# Reviewing a minibinder interface on a DUF5626 protein

A loop tryptophan, met by a loop, a strand and a helix of the starting binder, marks this site on the DUF5626 domain-containing protein from Levilactobacillus. The binder is an 80-residue miniprotein. All structures and binding effects described here are computed, not measured.

Target sequence: MPTTASAASWHKGTPKALRGSWKRSYKQNGAKQTIHFKVTAKSIAEYRTGWASTNLTNVKYQKVSAGTYKLKGTYHNGNLTKKNSHMKIKKSHGKVTYKFSWSSSYSYLGWYHK

Starting binder: MKVEGNTLTIDLKDGLSASVQAEAVKLFKKLLKTGKPGVKAKIKLKNGDEFEFTADPSKSDAENLKSFKKSLRNLKPEMQ

A model of the two together, with the target as the first chain:
Amino acid sequence: MPTTASAASWHKGTPKALRGSWKRSYKQNGAKQTIHFKVTAKSIAEYRTGWASTNLTNVKYQKVSAGTYKLKGTYHNGNLTKKNSHMKIKKSHGKVTYKFSWSSSYSYLGWYHK
Amino acid sequence: MKVEGNTLTIDLKDGLSASVQAEAVKLFKKLLKTGKPGVKAKIKLKNGDEFEFTADPSKSDAENLKSFKKSLRNLKPEMQ
């Protein structure tokens, strides 16, 4: 019900429609790499073998439109943190993509599938 | 960018160039050498977002500096 919707309240946790384990694969130096994107009731994680995980905790969300969500929380990557981090997640045709607000769209809106 | 107490503040108004990275690393190394508790860096993006790197007191200065360098390198793609 968007009217002046930028003032809408934030829901605790993550959207049910996004929850689960999502993945996408690519080749790097001739080897298959799989990036995992996991959404639980309370958190979001992106990880791949051999790399530090990116995590969003203390998550809240808003549904912007069908299949499009804004989320906020605390970003973690090793010793690096950012409170009040924002991200956008799109779900379309059974796949998801995301970006953090500080990333350009160039940081790859690759589509993750189950 | 500036050091105040235990904190290095890095303002990335013009982005994270190689020279900005090198200066940040140099200043953070100096700060670690002081031996002050709670050493950290605040990294301010052009859009007002702020990342915080916190030195691990259980690790050596060299290990903390390596982690700091890696954190700066990992931020560069996220800002573009």

That tryptophan is the target's Trp102, and the binder's Leu45, Phe51 and Glu78 rest against it. The binder's fourth strand pairs with the backbone of target Asn79 and Thr81, while its second helix lies against target Leu80. Each step is made on the current lead, the best design so far, and judged against it.

## The paired strand and the chain end

Step 1 combines E52H in the fourth strand with Q80F at the C-terminus, and the pair is expected to reduce affinity. Binder Glu52 and Gln80 ordinarily form backbone hydrogen bonds with target Thr81 and Ser104, respectively. The variant cannot be placed reliably on the target, and since such bonds need no particular side chain, the contacts leave the loss unexplained.

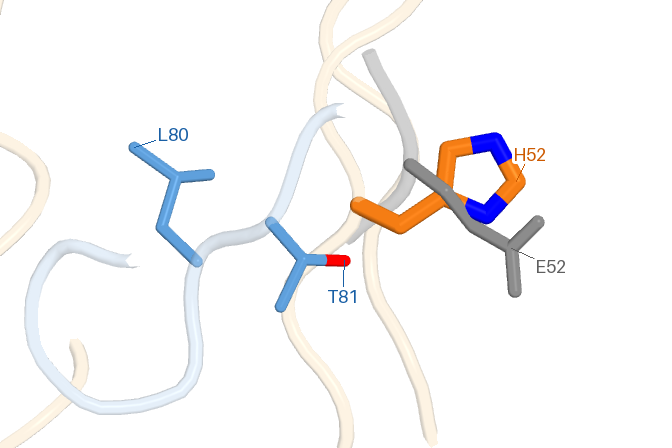
E52H beside target Leu80 and Thr81, with the old side chain in gray, the new one in orange and target residues in blue. Each close-up shows one of several predicted models, with close polar atoms joined by dashes; some don't hold up in repeat predictions, and the text doesn't count them.

## The second helix and its neighbors

Step 2 makes L45P in a loop and P77E in the second helix, and the result is predicted to bind far more tightly. Binder Pro77 has no steady partner, whereas Glu77 forms a salt bridge with target Arg48 and lies against target Trp51. Binder Pro45 gives up the leucine's contact with target Trp102 and only grazes Lys82.

Elsewhere, binder Ser71 gains hydrogen bonds to target Asn77, and binder Arg73 bonds to the backbone of target Gly50, although binder Thr54 loses its backbone pairing with target Asn79. Removing a proline may let the helix settle while adding a complementary charge, but neither swap is tested alone. Both are carried forward in the current lead.

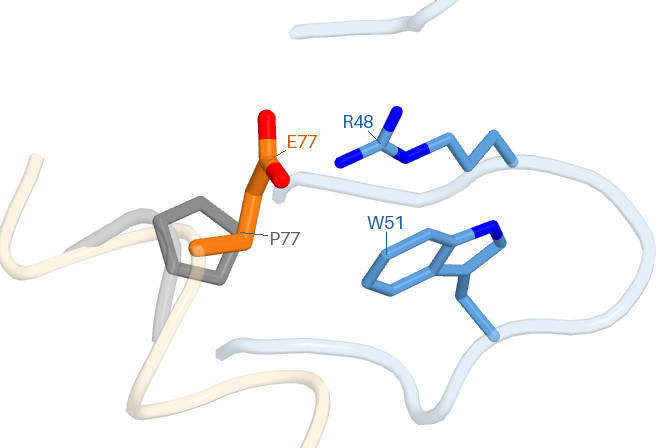
P77E with target Arg48 and Trp51, the old binder laid onto the new pose.

Step 3, S71N with M79I in the same helix, is predicted to destabilize the complex greatly. In the current lead, binder Ser71 hydrogen-bonds to target Asn77 and nestles against Leu80, while binder Met79 pairs with the backbone of target Ser104. No dependable pose emerges for the variant. Asparagine may be too large for the serine's place, or the branched isoleucine may disturb the helix end.

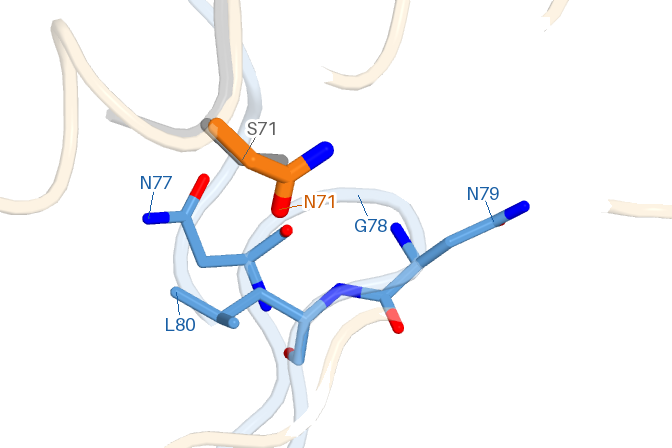
S71N laid onto the earlier design's pose, near target Asn77, Gly78, Asn79 and Leu80.

In step 4, I43N in the third strand and R73W in the helix are expected to reduce affinity sharply. Binder Ile43 sits against target Leu80, but Asn43 leaves it and merely brushes Trp102. Binder Trp73 still meets target Trp51 but lacks the arginine's bond to Gly50. Binder Thr54 regains its pairing with target Asn79, evidently without compensating. Lost hydrophobic cover or the bulky new ring could be responsible.

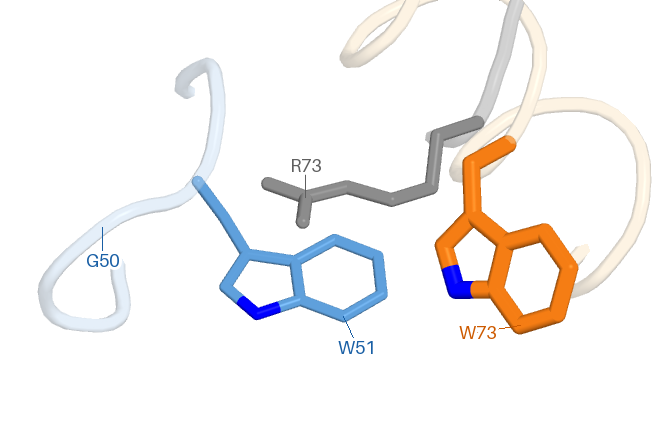
R73W next to target Gly50 and Trp51.

Step 5 tries R73V alone, and predicted affinity is essentially unchanged, so the current lead keeps arginine. Valine also retains contact with target Trp51 and loses the bond to Gly50. That bond therefore seems dispensable, which points to Asn43 or the size of Trp73 as the binder's problem in step 4.

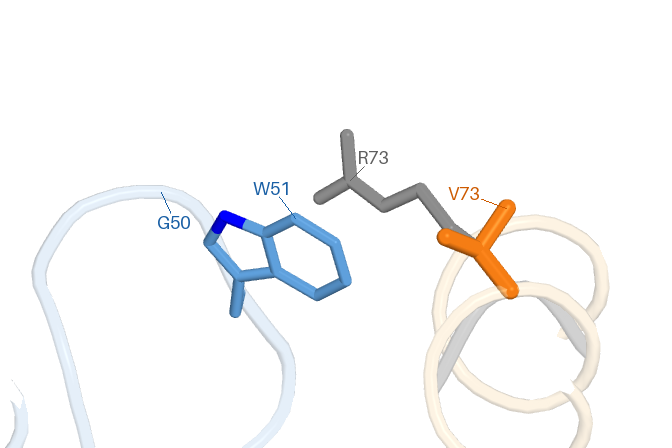
R73V next to target Gly50 and Trp51.

## The loop leading into the fourth strand

With D49Q and F51Q, the step 6 variant is predicted to bind far more weakly. In the current lead, the loop's Asp49 hydrogen-bonds to target Asn84, and the strand's Phe51 sits among target Tyr75, Leu80, Lys82 and Trp102. The variant's placement is uncertain. A polar glutamine is probably a poor substitute for a ring in such nonpolar surroundings, though either swap could account for the loss.

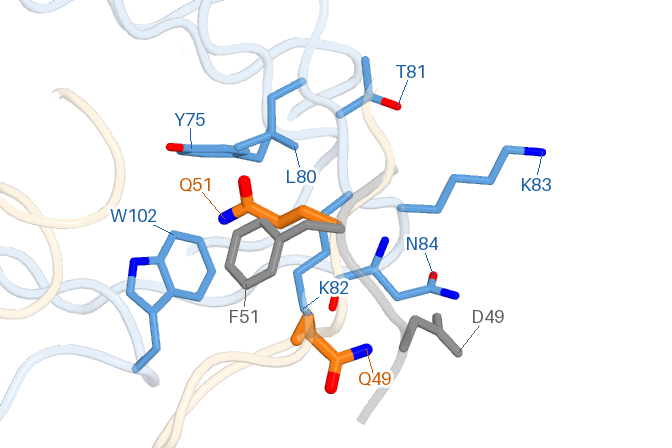
F51Q and D49Q laid onto the earlier design's pose, with target Tyr75, Leu80, Lys82, Asn84 and Trp102.

Step 7 changes only the loop, with D49S, and this too is predicted to destabilize the complex severely. The binder no longer finds a well-defined position. Serine can form hydrogen bonds, but it is shorter than aspartate and uncharged, so it may fail to reach target Asn84 or lose an attraction to nearby Lys82.

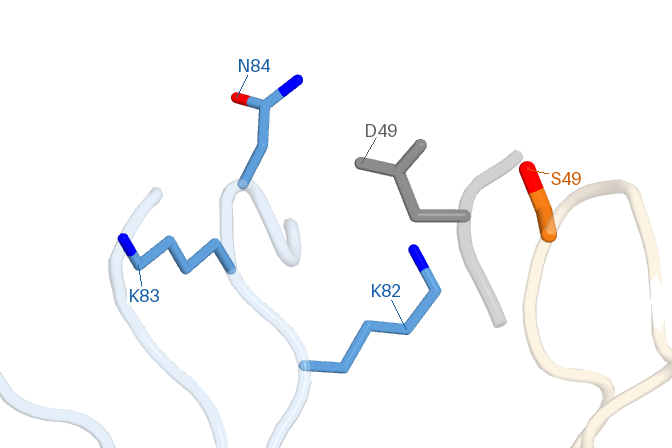
D49S near target Lys82, Lys83 and Asn84.

D49H, in step 8, is likewise expected to reduce affinity greatly. Again there is no trustworthy pose to show what becomes of the bond to target Asn84. With both smaller and larger replacements faring badly, the likely requirement is aspartate's compact shape and negative charge beside the target's lysines.

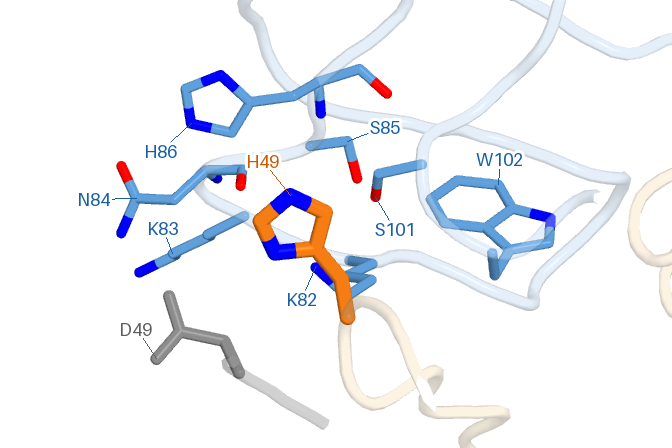
D49H laid onto the earlier design's pose, with target residues including Lys82, Asn84, His86 and Trp102.

## The helix face and the adjoining strands

Step 9 puts N74G into the second helix and is predicted to weaken binding. Binder Asn74 hydrogen-bonds to target Thr54 and Asn77 and fits against Trp51 and Ala52. Glycine keeps only faint contact with target Trp51 and Asn77. The missing amide bonds probably explain the result, perhaps along with glycine's tendency to loosen a helix.

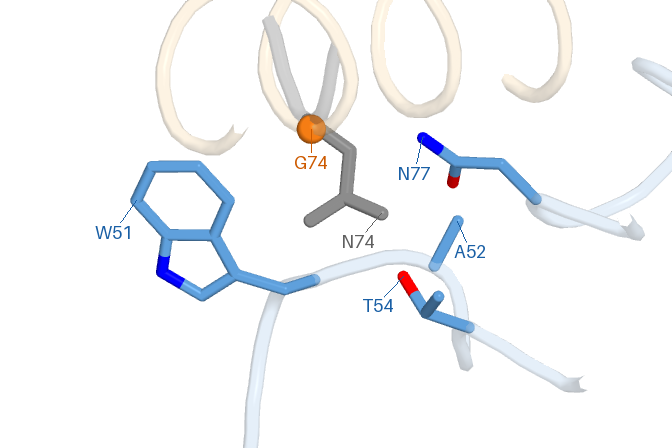
N74G among target Trp51, Ala52, Thr54 and Asn77.

Step 10 pairs F53M in the fourth strand with E78M in the helix, which is predicted to destabilize the complex greatly. Binder Phe53 covers target Asn79 and Leu80. Binder Glu78 hydrogen-bonds to target Thr54 and Tyr75 and lies against Phe100, although it is close to the like-charged Glu46. The variant has no reliable pose. Methionine offers neither a flat ring nor a polar tip, and either absence may matter.

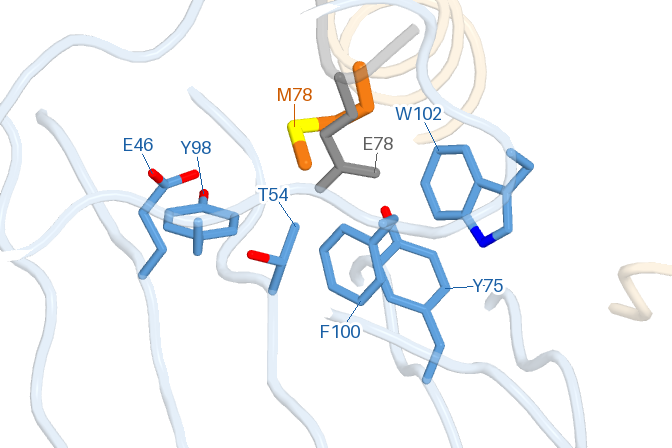
E78M with target Glu46, Thr54, Tyr75, Tyr98, Phe100 and Trp102.

The swaps of step 11, F51V and Q80Y, are expected to reduce affinity. Binder Val51 still meets target Leu80, Lys82 and Trp102 but falls short of Tyr75. Binder Tyr80 leans on target Tyr108 and makes a backbone hydrogen bond to Ser103, while binder Glu78 loses its own bond to that serine. Binder Pro45 and Met79 also gain contact with target Trp102. These additions may be too little to offset a smaller side chain at position 51.

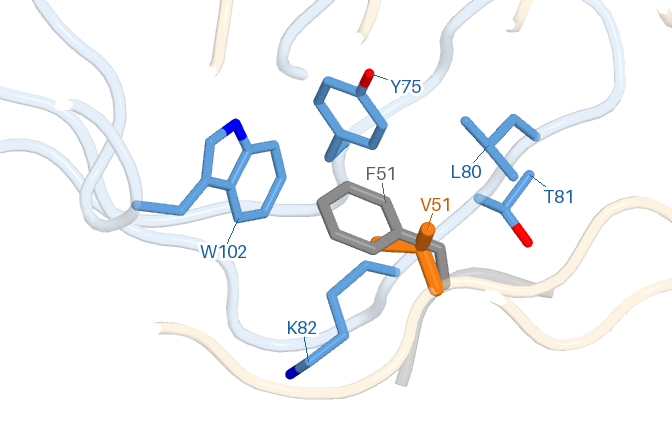
F51V among target Tyr75, Leu80, Thr81, Lys82 and Trp102.

Step 12 brings E52N and E78Y, giving a design predicted to bind much more weakly. Binder Asn52 preserves the backbone pairing with target Thr81. Binder Tyr78 hydrogen-bonds to target Glu46 and touches Leu109, but abandons Thr54, Tyr75 and Phe100. The contacts make the tyrosine the likelier cause, its ring apparently unable to sit where glutamate does.

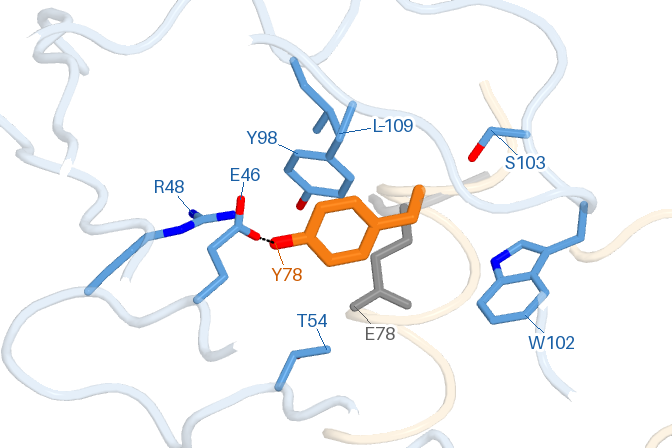
E78Y with target residues including Glu46, Thr54, Ser103 and Leu109.

In step 13, I43W and R73N together are expected to reduce affinity steeply. Binder Trp43 keeps contact with target Leu80, but binder Asn73 has no lasting partner. Along the helix, binder Asn74 loses its bond to target Thr54, and binder Glu77 slips off target Trp51. This suggests a displaced helix, whether from crowding at position 43 or lost support at 73.

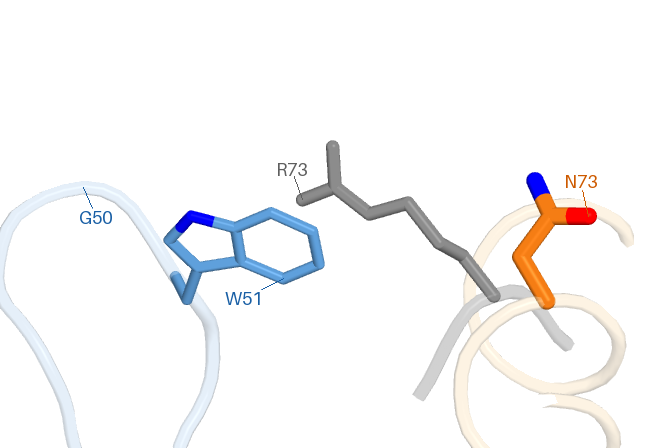
R73N next to target Gly50 and Trp51.

Step 14 is the single swap E78Q, which is expected to enhance affinity. Binder Gln78 retains the hydrogen bonds to target Thr54 and Tyr75, the fit against Tyr75 and Phe100, and the backbone bond to Ser103. What disappears is the negative charge beside target Glu46. Glutamine has nearly the shape of glutamate, so it plausibly relieves repulsion without disturbing the fit. This variant becomes the current lead.

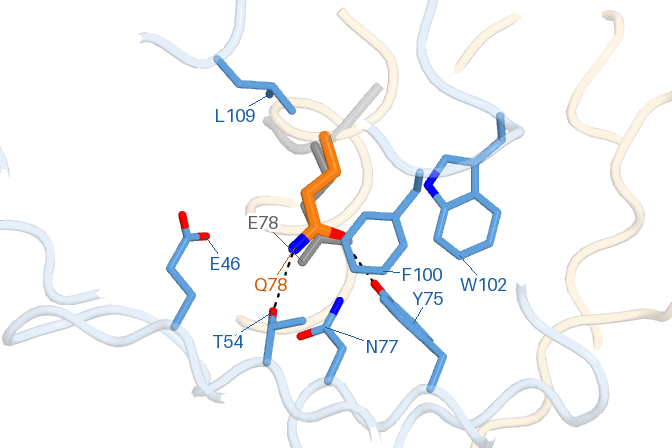
E78Q with target residues including Glu46, Thr54, Tyr75 and Phe100.

## The first helix and the C-terminal region

K33A, in step 15, leaves the predicted stability of the complex about where it is. This position in the binder's first helix makes no steady target contact as either lysine or alanine, which fits the outcome. The swap is not kept.

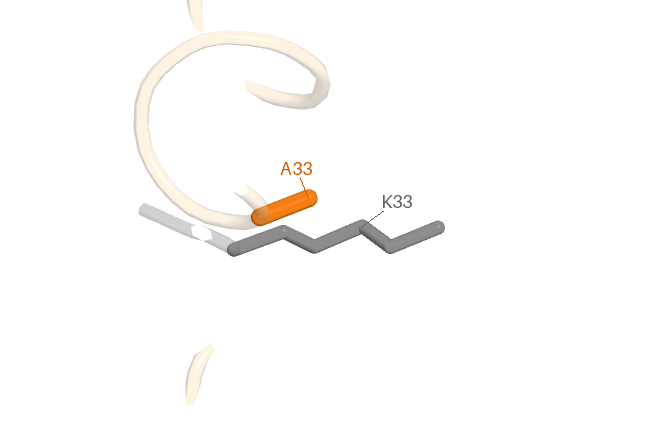
K33A, with no target residue near enough to be drawn.

Step 16 tries Q78F and is predicted to destabilize the complex greatly. Phenylalanine cannot supply the glutamine's hydrogen bonds to target Thr54 and Tyr75, and the variant cannot be positioned with confidence. Together with the methionine and tyrosine variants, this suggests that the site needs a slender side chain with a polar tip, despite its aromatic neighbors.

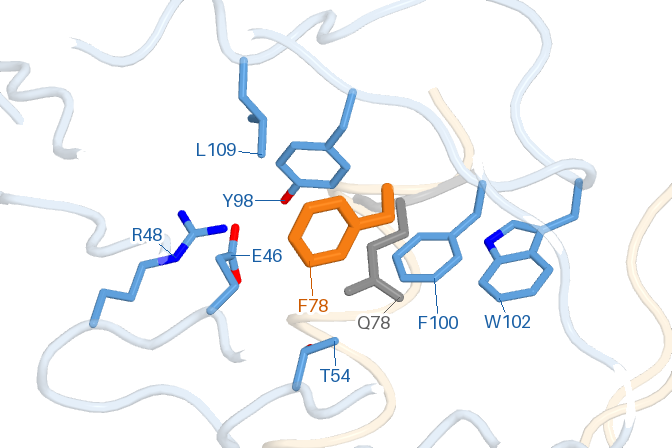
Q78F with target residues including Glu46, Thr54, Phe100 and Trp102.

With Q80R, the step 17 design is predicted to bind about as tightly as the current lead, which stays in place. Binder Gln80 rests on target Tyr108 and makes a backbone hydrogen bond to Ser104. Arginine gives up both for a backbone bond to target Ser103, suggesting that the chain end has more than one workable arrangement.

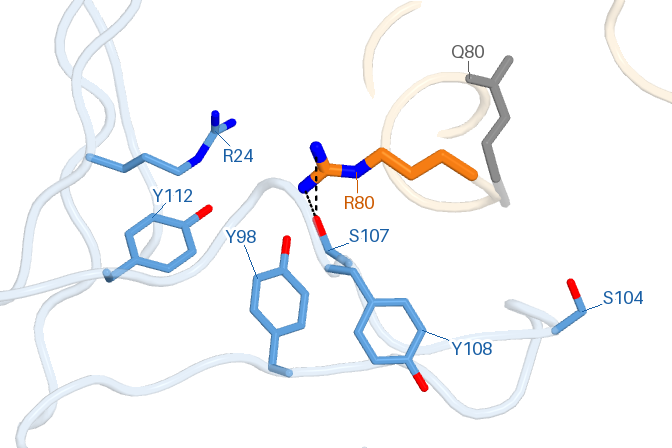
Q80R with target Arg24, Tyr98, Ser104, Ser107, Tyr108 and Tyr112.

## The interface as a whole

The best design is that of step 14, carrying L45P, P77E and E78Q. It is predicted to bind far more tightly than the starting binder, and its interface is modelled with confidence.

Final binder: MKVEGNTLTIDLKDGLSASVQAEAVKLFKKLLKTGKPGVKAKIKPKNGDEFEFTADPSKSDAENLKSFKKSLRNLKEQMQ

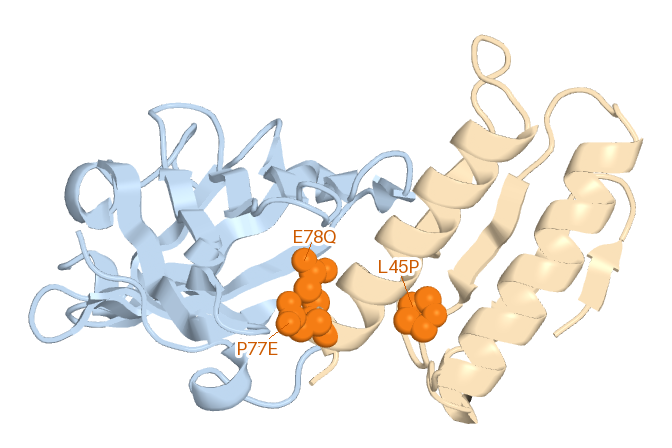
The whole final complex, with the target in pale blue, the binder in pale orange and side chains that differ from the start as orange spheres.

The predictions favor a binder that pairs a strand with target Thr81 and surrounds target Leu80 with hydrophobic side chains, here Ile43, Phe51, Phe53 and Leu75. Binder position 51 appears to need a ring that also reaches target Tyr75, and position 49 an aspartate facing target Asn84. Along the helix, they favor a small serine at 71, asparagine at 74 for target Thr54 and Asn77, glutamate at 77 opposite target Arg48, and neutral glutamine at 78 beside target Glu46. Single swaps support the choices at 49, 74 and 78, while the rest are inferred from contacts and paired swaps.

There is some freedom at binder positions 33 and 80, and at 73, where valine keeps contact with target Trp51. The predictions argue against replacing binder Asp49, stripping the side chain from 74, or placing a negative charge or an aromatic ring at 78, and more tentatively against a proline at 77.